User: Here is the target, a 4Fe-4S domain-containing protein: MPLMTSSQAETEAVLTAAKLIMAAITTAPKGRGVSEVNSVLLLAEEIERLAKAMEEHDSHKATPVGIFKRDAQNIRNAEAVLLIGIKGTMPKKPETPLNCGACGYPSCSELIKAQKKRGEDFVGPLCAFQIMDLGIALGVAAKMAGVLNIDNRLMYSAGAAAMNLGFFTADLMIALPLSVSAKNIFFDRS

And here is the starting binder, a 65-residue minibinder: GFDFYSFDDDRDLEDFIEFLEFIIFSSNPVEYSEEQKEFVRKAIKIAFKALKNYFENGIREFDFS

Modelled complex:
């Protein structure tokens, strides 16, 4: 059998964990039994595209604060990045509407009719229960990475910047960078 | 940025709530009444409880009603 170094094993483990996390997102608890959360896995070339988009995104914000540029360096150090997202401007099962009002509209049909507006970071207005499903899926993803001792951090900035890169269609994305190292590089903020 | 680890303490719950409230309330130009905000916060706590049930017991079903 070929010799595998610990470095090679660590790289394979990150990729395997990412795939297991993507499967766990599918089986995560979800409202009304239907999942509309999707994910894609980014590797080296896509990660560099994302990091450049994050740097560009900061310069286009009305109030640049440099957080996106800092986080872009952390993204470049990731061995894999999950993008996790949802088409949250549409409620689930529009033919059997909840009409709960949590989005601020009096009915799901009013939310559906509302003009969709792309902000700096995501598209709104959003169905609150679609966003709650996304939150649950993000929690499952991060918990599983933690159980596997894979360095990780849920990143709003990377998700926002990814929206324009065409990886998949969503109204909101959150990123989960993954790495194995002797130091948790995603929480080094100095 | 939002930090997550394991949902092991009250700070993780508060970060979960804060994140979802930020997304929900900032995505929509409609001004929310205090009653609507309380409804949303209650629903978020139910979502967090569903997540903990899944981690602790493997339960994947939940209901907001």
């Amino acid at each position: 059998m070929p010799l595998m170094t610990s470095s090679q094993a660590e790289t394979e483990a990150v990729l395997t964990a990412a795939k297991l996390i993507m499967a766990a997102i599918t089986t995560a608890p979800k409202g009304r039994g239907v999942s509309e959360v999707n994910s894609v896995l980014l590797l080296a070339e896509e990660i560099e595209r994302l990091a450049k988009a994050m740097e560009e995104h900061d310069s286009h914000k009305a109030t640049p604060v440099g957080i996106f540029k800092r986080d872009a360096q952390n993204i470049r150090n990731a061995e894999a990045v999950l993008l996790i997202g949802i088409k949250g401007t549409m409620p689930k099962k529009p033919e059997t509407p909840l009409n709960c009002g949590a989005c601020g509209y009096p009915s799901c049909s009013e939310l559906i009719k509302a003009q969709k507006k792309r902000g700096e970071d995501f598209v709104g207005p959003l169905c609150a229960f679609q966003i709650m499903d996304l939150g649950i899926a993000l929690g499952v993803a991060a918990k599983m990475a933690g159980v596997l001792n894979i360095d990780n951090r849920l990143m709003y900035s990377a998700g926002a910047a990814a929206m324009n890169l065409g990886f998949f269609t969503a109204d909101l994305m959150i990123a989960l960078p993954l790495s194995v190292s002797a130091k948790n590089i995603f929480f080094d903020r100095s | 940025g939002f930090d997550f680890y394991s949902f092991d303490d009250d700070r993780d719950l508060e970060d979960f709530i804060e994140f979802l409230e930020f997304i929900i309330f900032s995505s929509n130009p409609v001004e929310y009444s205090e009653e609507q905000k309380e409804f949303v916060r209650k629903a978020i706590k139910i979502a967090f409880k569903a997540l903990k049930n899944y981690f602790e017991n493997g339960i994947r079903e939940f209901d907001f009603s």

Where do they meet?

Model: The binder's two helices lie against a largely hydrophobic target helix running from Ala128 to Lys143, and reach the target's loops around Pro29, Cys103 and Phe122. All structures and binding effects here are inferred by computation, not observed. Swapped residues are always the binder's, and the partners they touch are the target's.

User: What happens with Phe4Ala and Tyr32Trp?

Model: Both are in loops. Phe4 rests on Ala142 and Leu154, while Tyr32 lies against Cys103 and Gly104 and hydrogen-bonds to the Cys103 backbone. The pair is predicted to be tolerated. Ala4 has no steady partner, and Trp32 loses the bond but adds Ala102, so aromatic packing may suffice there. The start remains the current lead.

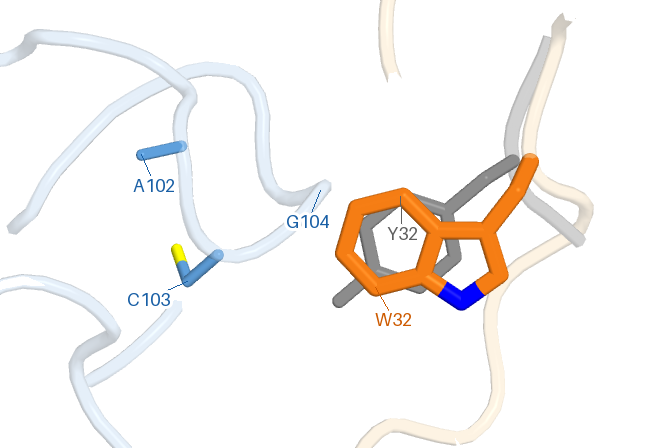
Tyr32Trp beside Ala102, Cys103 and Gly104, with the old side chain gray, the new one orange and target residues blue. Dashes in these pictures mark polar contacts in a single prediction; only those that persist from model to model count as bonds in the text.

User: And Leu20Ala with Phe64Ile?

Model: Leu20, in the first helix, touches Ile131 and Met132; Phe64, in the tail, touches Phe129 and Met132. By the score, this design is level with the lead. Ala20 only grazes Ile131 and Ile64 has no lasting contact, but the binder shifts, and new packing by its Phe16 may compensate.

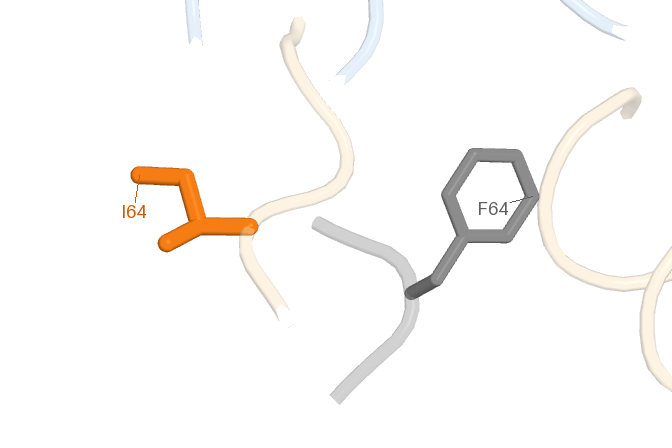
Phe64Ile, with the old binder overlaid on the new pose and no target residue near enough to draw.

User: What about Ala47Met and Phe62Met?

Model: Ala47, in the second helix, faces Ile136, and Phe62 spans Pro29, Lys30, Gly31 and Ile136. The modelled interface deteriorates. Met47 adds Met132, Met62 keeps only Pro29, and the pose moves. Either crowding at 47 or the missing ring could be responsible.

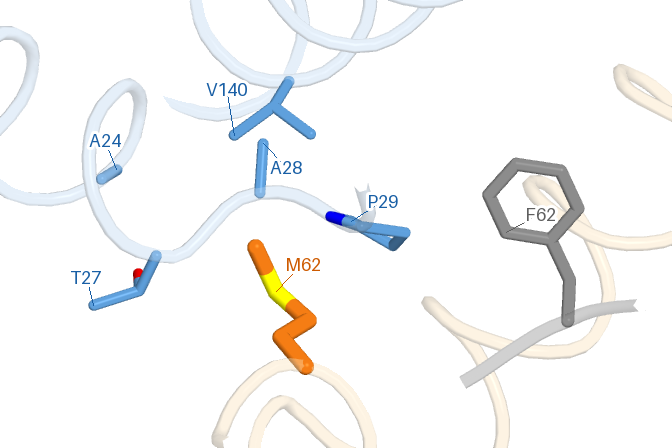
Phe62Met near the target's Thr27, Pro29 and Val140, with the old binder overlaid on the new pose.

User: Phe64Met alone?

Model: This replaces the ring lying on Phe129 and Met132. No real change in affinity is expected. Met64 retains Phe129, suggesting that the tail can do without an aromatic here.

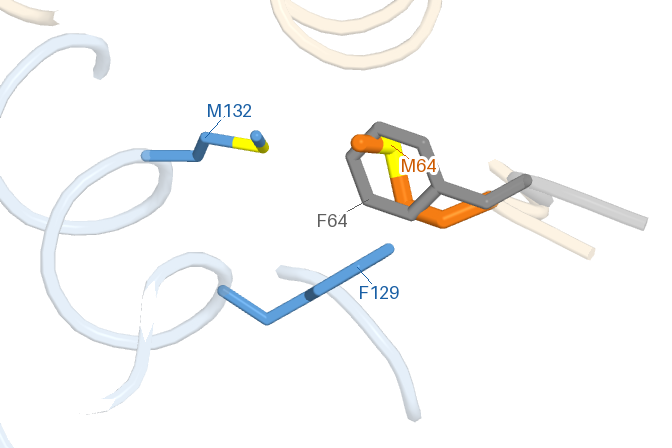
Phe64Met beside Phe129 and Met132.

User: How does Phe55Leu fare?

Model: Phe55, late in the second helix, meets Val140 and Lys143. The swap is predicted to be tolerated. Leucine reaches both, so a smaller hydrophobic group apparently does the same job.

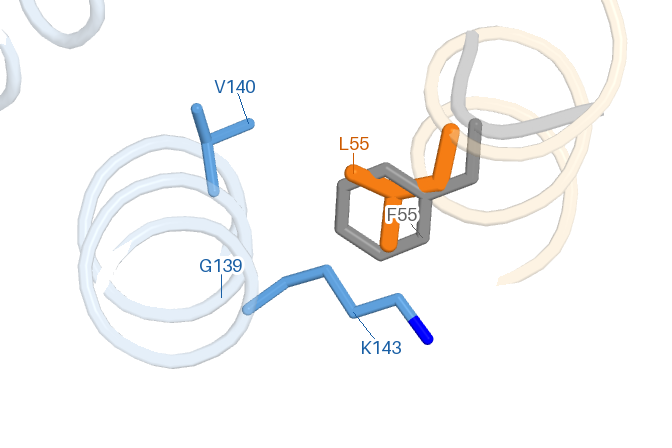
Phe55Leu near Gly139, Val140 and Lys143.

User: Ile23Leu together with Ile44Phe?

Model: Ile23, in the first helix, nestles among Phe122, Ile131 and Leu172; Ile44, in the second, just brushes Met132. The modelled interface holds steady. Leu23 keeps all three partners, as suits a similar side chain. Phe44 reaches Ile131 and Met132, but the binder's Phe19 and Leu20 lose some packing, perhaps offsetting that.

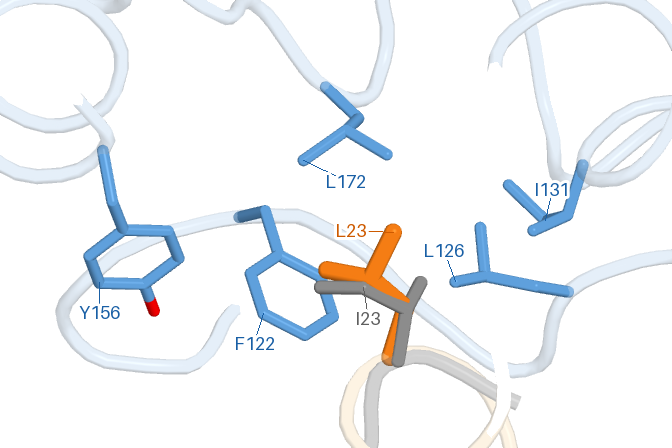
Ile23Leu among Phe122, Ile131 and Leu172.

User: What does Phe7Val do?

Model: Phe7, in the opening loop, covers Gly139. Predicted stability is essentially unchanged. Valine only skims Gly139 and Lys143, so this contact probably contributes little.

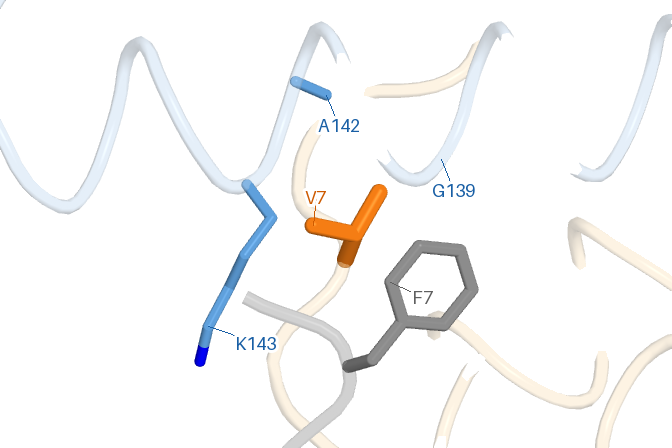
Phe7Val near Gly139, Ala142 and Lys143.

User: And Phe19Arg with Tyr32Asn?

Model: Phe19, in the first helix, sits on Leu138 and Ile174, and Tyr32 holds the Cys103–Gly104 loop. Together the swaps are expected to reduce affinity. Neither newcomer finds a steady partner. Arginine is a poor match for a hydrophobic patch and asparagine lacks tyrosine's broad face, though their shares can't be separated.

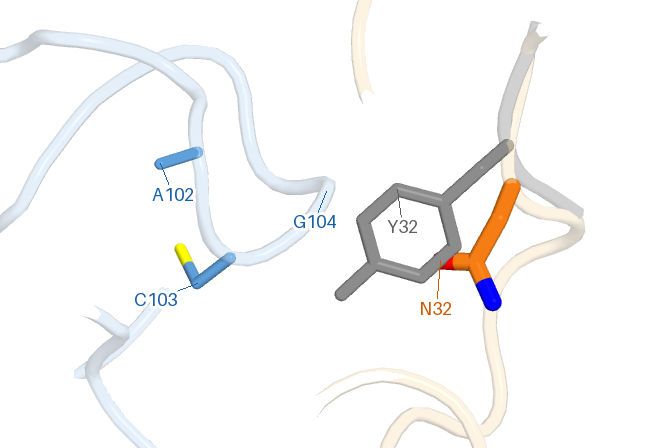
Tyr32Asn near Ala102, Cys103 and Gly104.

User: Ala47Ile by itself?

Model: Alanine's methyl group rests against Ile136. This design is inferior by the score. Ile47 adds Met132, but the binder's Leu51 loses Gly139 and its Phe64 loses Met132. The likely reason is a tight space where extra bulk displaces neighbours.

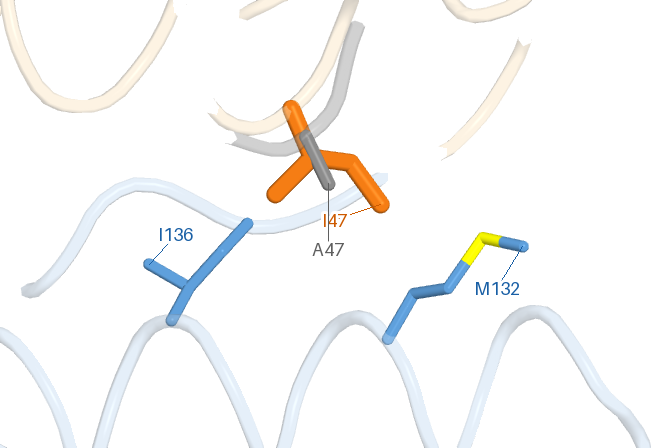
Ala47Ile against Met132 and Ile136.

User: What about Phe16Ala?

Model: Phe16, in the first helix, lies over Gly135. The swap is predicted to be severely damaging, and no reliable binding arrangement emerges. Glycine leaves a hollow in the target helix, which a ring can presumably fill and a methyl group cannot.

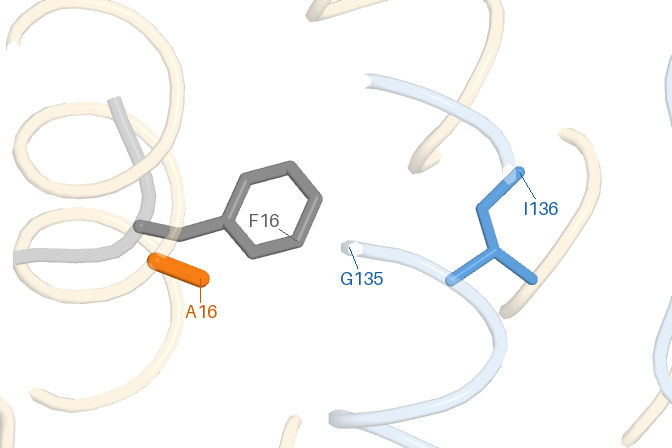
Phe16Ala near Gly135 and Ile136.

User: Ser27Ile and Asn28Trp?

Model: Ser27, ending the first helix, touches Phe122 and Leu126 and hydrogen-bonds to the Leu126 backbone. Asn28 bonds to the Cys103 backbone and contacts Tyr105 and Pro125. The design is neither superior nor inferior by the score. Ile27 meets Phe122 and Tyr156, while Trp28 meets Lys117, Gly124 and Pro125, so new packing may balance the lost bonds.

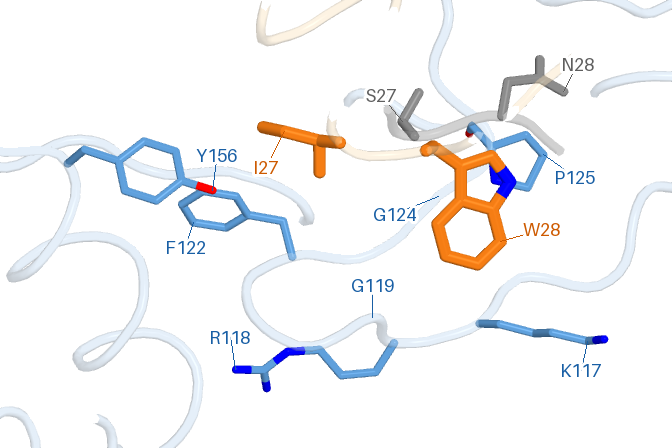
Ser27Ile and Asn28Trp near Lys117, Phe122, Gly124, Pro125 and Tyr156.

User: How about Gln36Glu with Phe64Trp?

Model: Gln36, in the second helix, lightly touches Gly101 and Gly104, and Phe64 lies on Phe129 and Met132. The pair is predicted to destabilize the complex. Glu36 makes no steady contact, Trp64 keeps both partners, and the binder's Ile23 and Ser27 lose Phe122. These contacts don't reveal which swap is responsible.

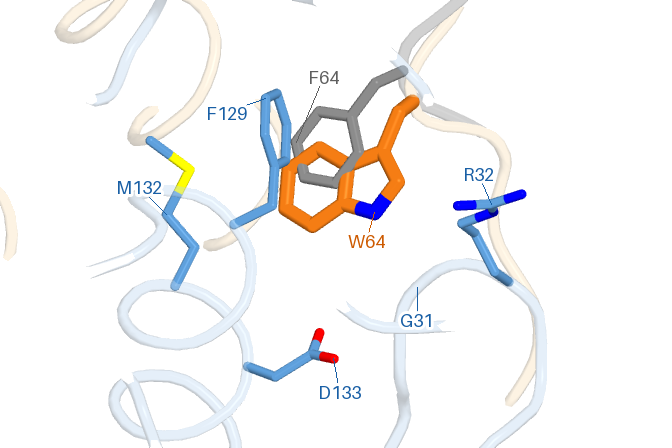
Phe64Trp near Phe129, Met132 and Asp133.

User: Ile23Tyr plus Phe39Tyr?

Model: Ile23 occupies the pocket of Phe122, Ile131 and Leu172, while Phe39, in the second helix, contacts Cys100 and Ala102. The modelled interface deteriorates. Tyr39 keeps its partners; Tyr23 gains Leu126, Tyr156 and Ile174 but loses Ile131. A poorer pocket fit or the cost of burying either hydroxyl might outweigh the added contacts.

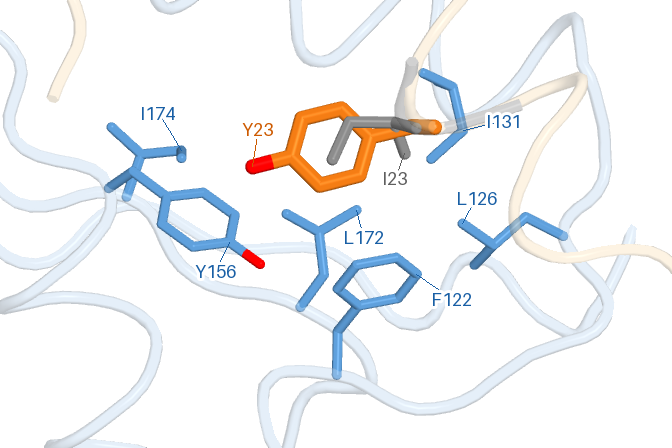
Ile23Tyr among Phe122, Leu126, Ile131, Tyr156, Leu172 and Ile174.

User: And Ile23Lys with Arg60Leu?

Model: Ile23 fills that same pocket, and Arg60, in the tail, leans on the target's Thr27. A large reduction in affinity is expected, and the binder can't be placed with confidence. Putting a charge among hydrophobic residues is a plausible cause, though losing the arginine may also matter.

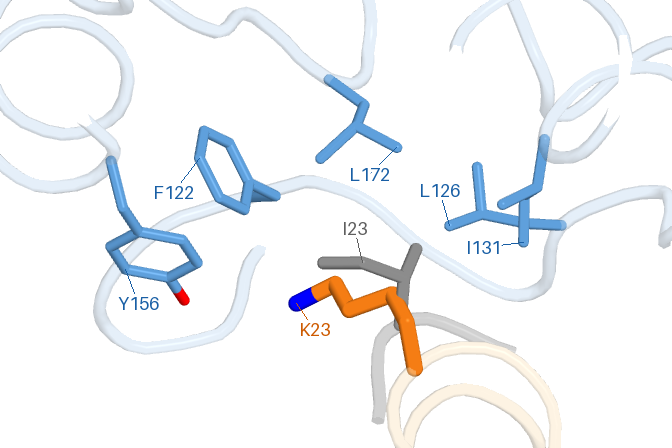
Ile23Lys near Phe122, Ile131 and Leu172.

User: What about Ser26Lys and Ala43Lys?

Model: Ser26, in the first helix, hardly reaches Phe122; Ala43, in the second, touches Phe129 and Met132. The pair is predicted to stabilize the complex, and this design becomes the current lead. Lys26 now lies against Phe122, and Lys43 keeps both partners. Lysine's long carbon chain may cover hydrophobic surface while its charge stays exposed, but neither swap can be credited alone.

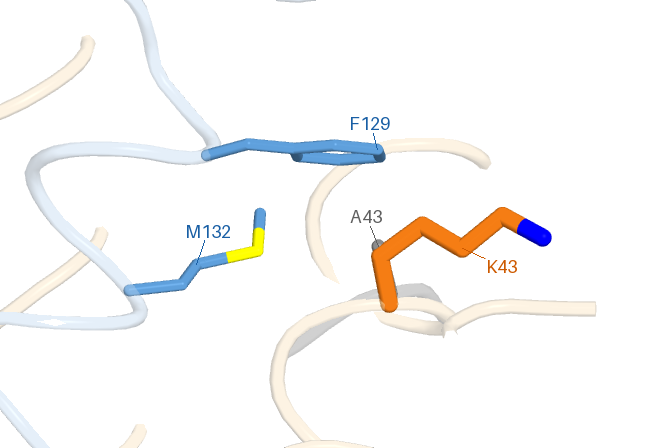
Ala43Lys against Phe129 and Met132.

User: On that lead, Ala47Met and Arg60Lys?

Model: Ala47 faces Ile136. Arg60 packs against the target's Thr27 and hydrogen-bonds to its backbone, near the like-charged Lys30. This design is far inferior by the score. Lys60 keeps the bond but packs against Pro29 instead; Met47 adds Met132, and the binder's Leu51 loses Val140. Crowding would fit the other enlargements at 47, although Lys60 may contribute.

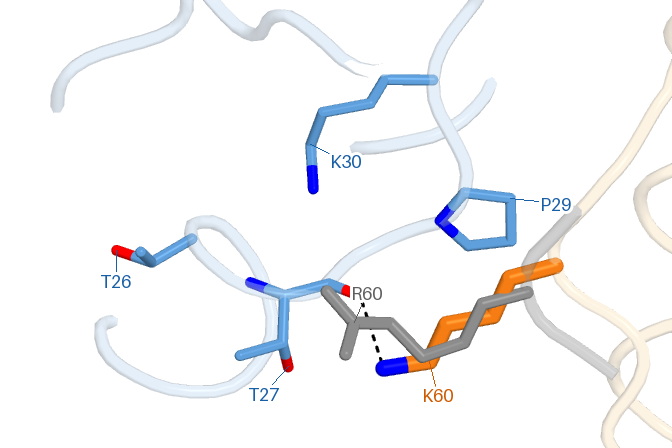
Arg60Lys near the target's Thr27, Pro29 and Lys30.

User: And Ser27Ala on the same lead?

Model: Ser27 touches Phe122 and Leu126, with its hydrogen bond to the Leu126 backbone. The swap is predicted to be advantageous and is carried forward. Ala27 keeps both packing partners without that bond, and the binder's Lys26 forms a salt bridge with Asp121. Alanine probably suits both the helix and its nonpolar surroundings, and the earlier isoleucine design also suggests that the hydroxyl is dispensable.

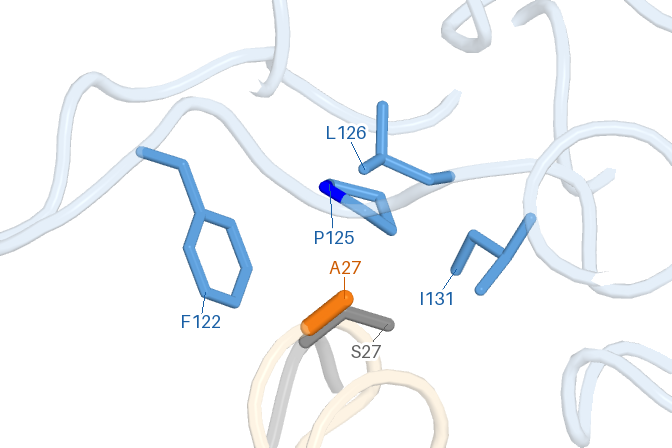
Ser27Ala near Phe122, Pro125, Leu126 and Ile131.

User: Which design is best overall?

Model: The one carrying Ser26Lys, Ser27Ala and Ala43Lys. It is far superior to the start by the score, and its interface is confidently predicted.

Its sequence is: GFDFYSFDDDRDLEDFIEFLEFIIFKANPVEYSEEQKEFVRKKIKIAFKALKNYFENGIREFDFS

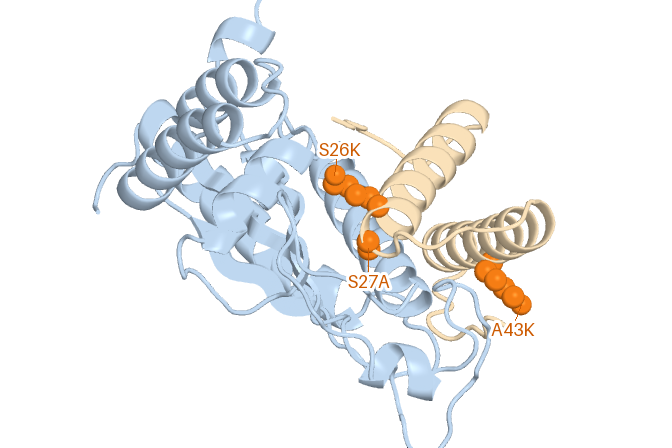
The final complex, with the target pale blue, the binder pale orange and the side chains that differ from the start as orange spheres.

User: So what does this target want from a binder?

Model: The predictions favor a hydrophobic face shaped to the target helix. That means a large ring at binder position 16 over Gly135, isoleucine or leucine at 23 among Phe122, Ile131 and Leu172, and a small alanine at 47 against Ile136. At the rim, they favor alanine at 27 and the lysine pair, with 26 by Phe122 and Asp121 and 43 over Phe129 and Met132.

Keeping Phe19, an aromatic at 32, Arg60 and Phe62 looks prudent, though that evidence comes from paired swaps. Positions 4, 7, 20, 55 and 64 appear to accept smaller side chains.

The predictions argue against shrinking 16 to alanine or enlarging 47 and, less certainly, against charged or polar groups at 19 and 23. Extra contacts alone don't ensure stronger predicted binding, since a bulkier residue can cost its neighbours theirs.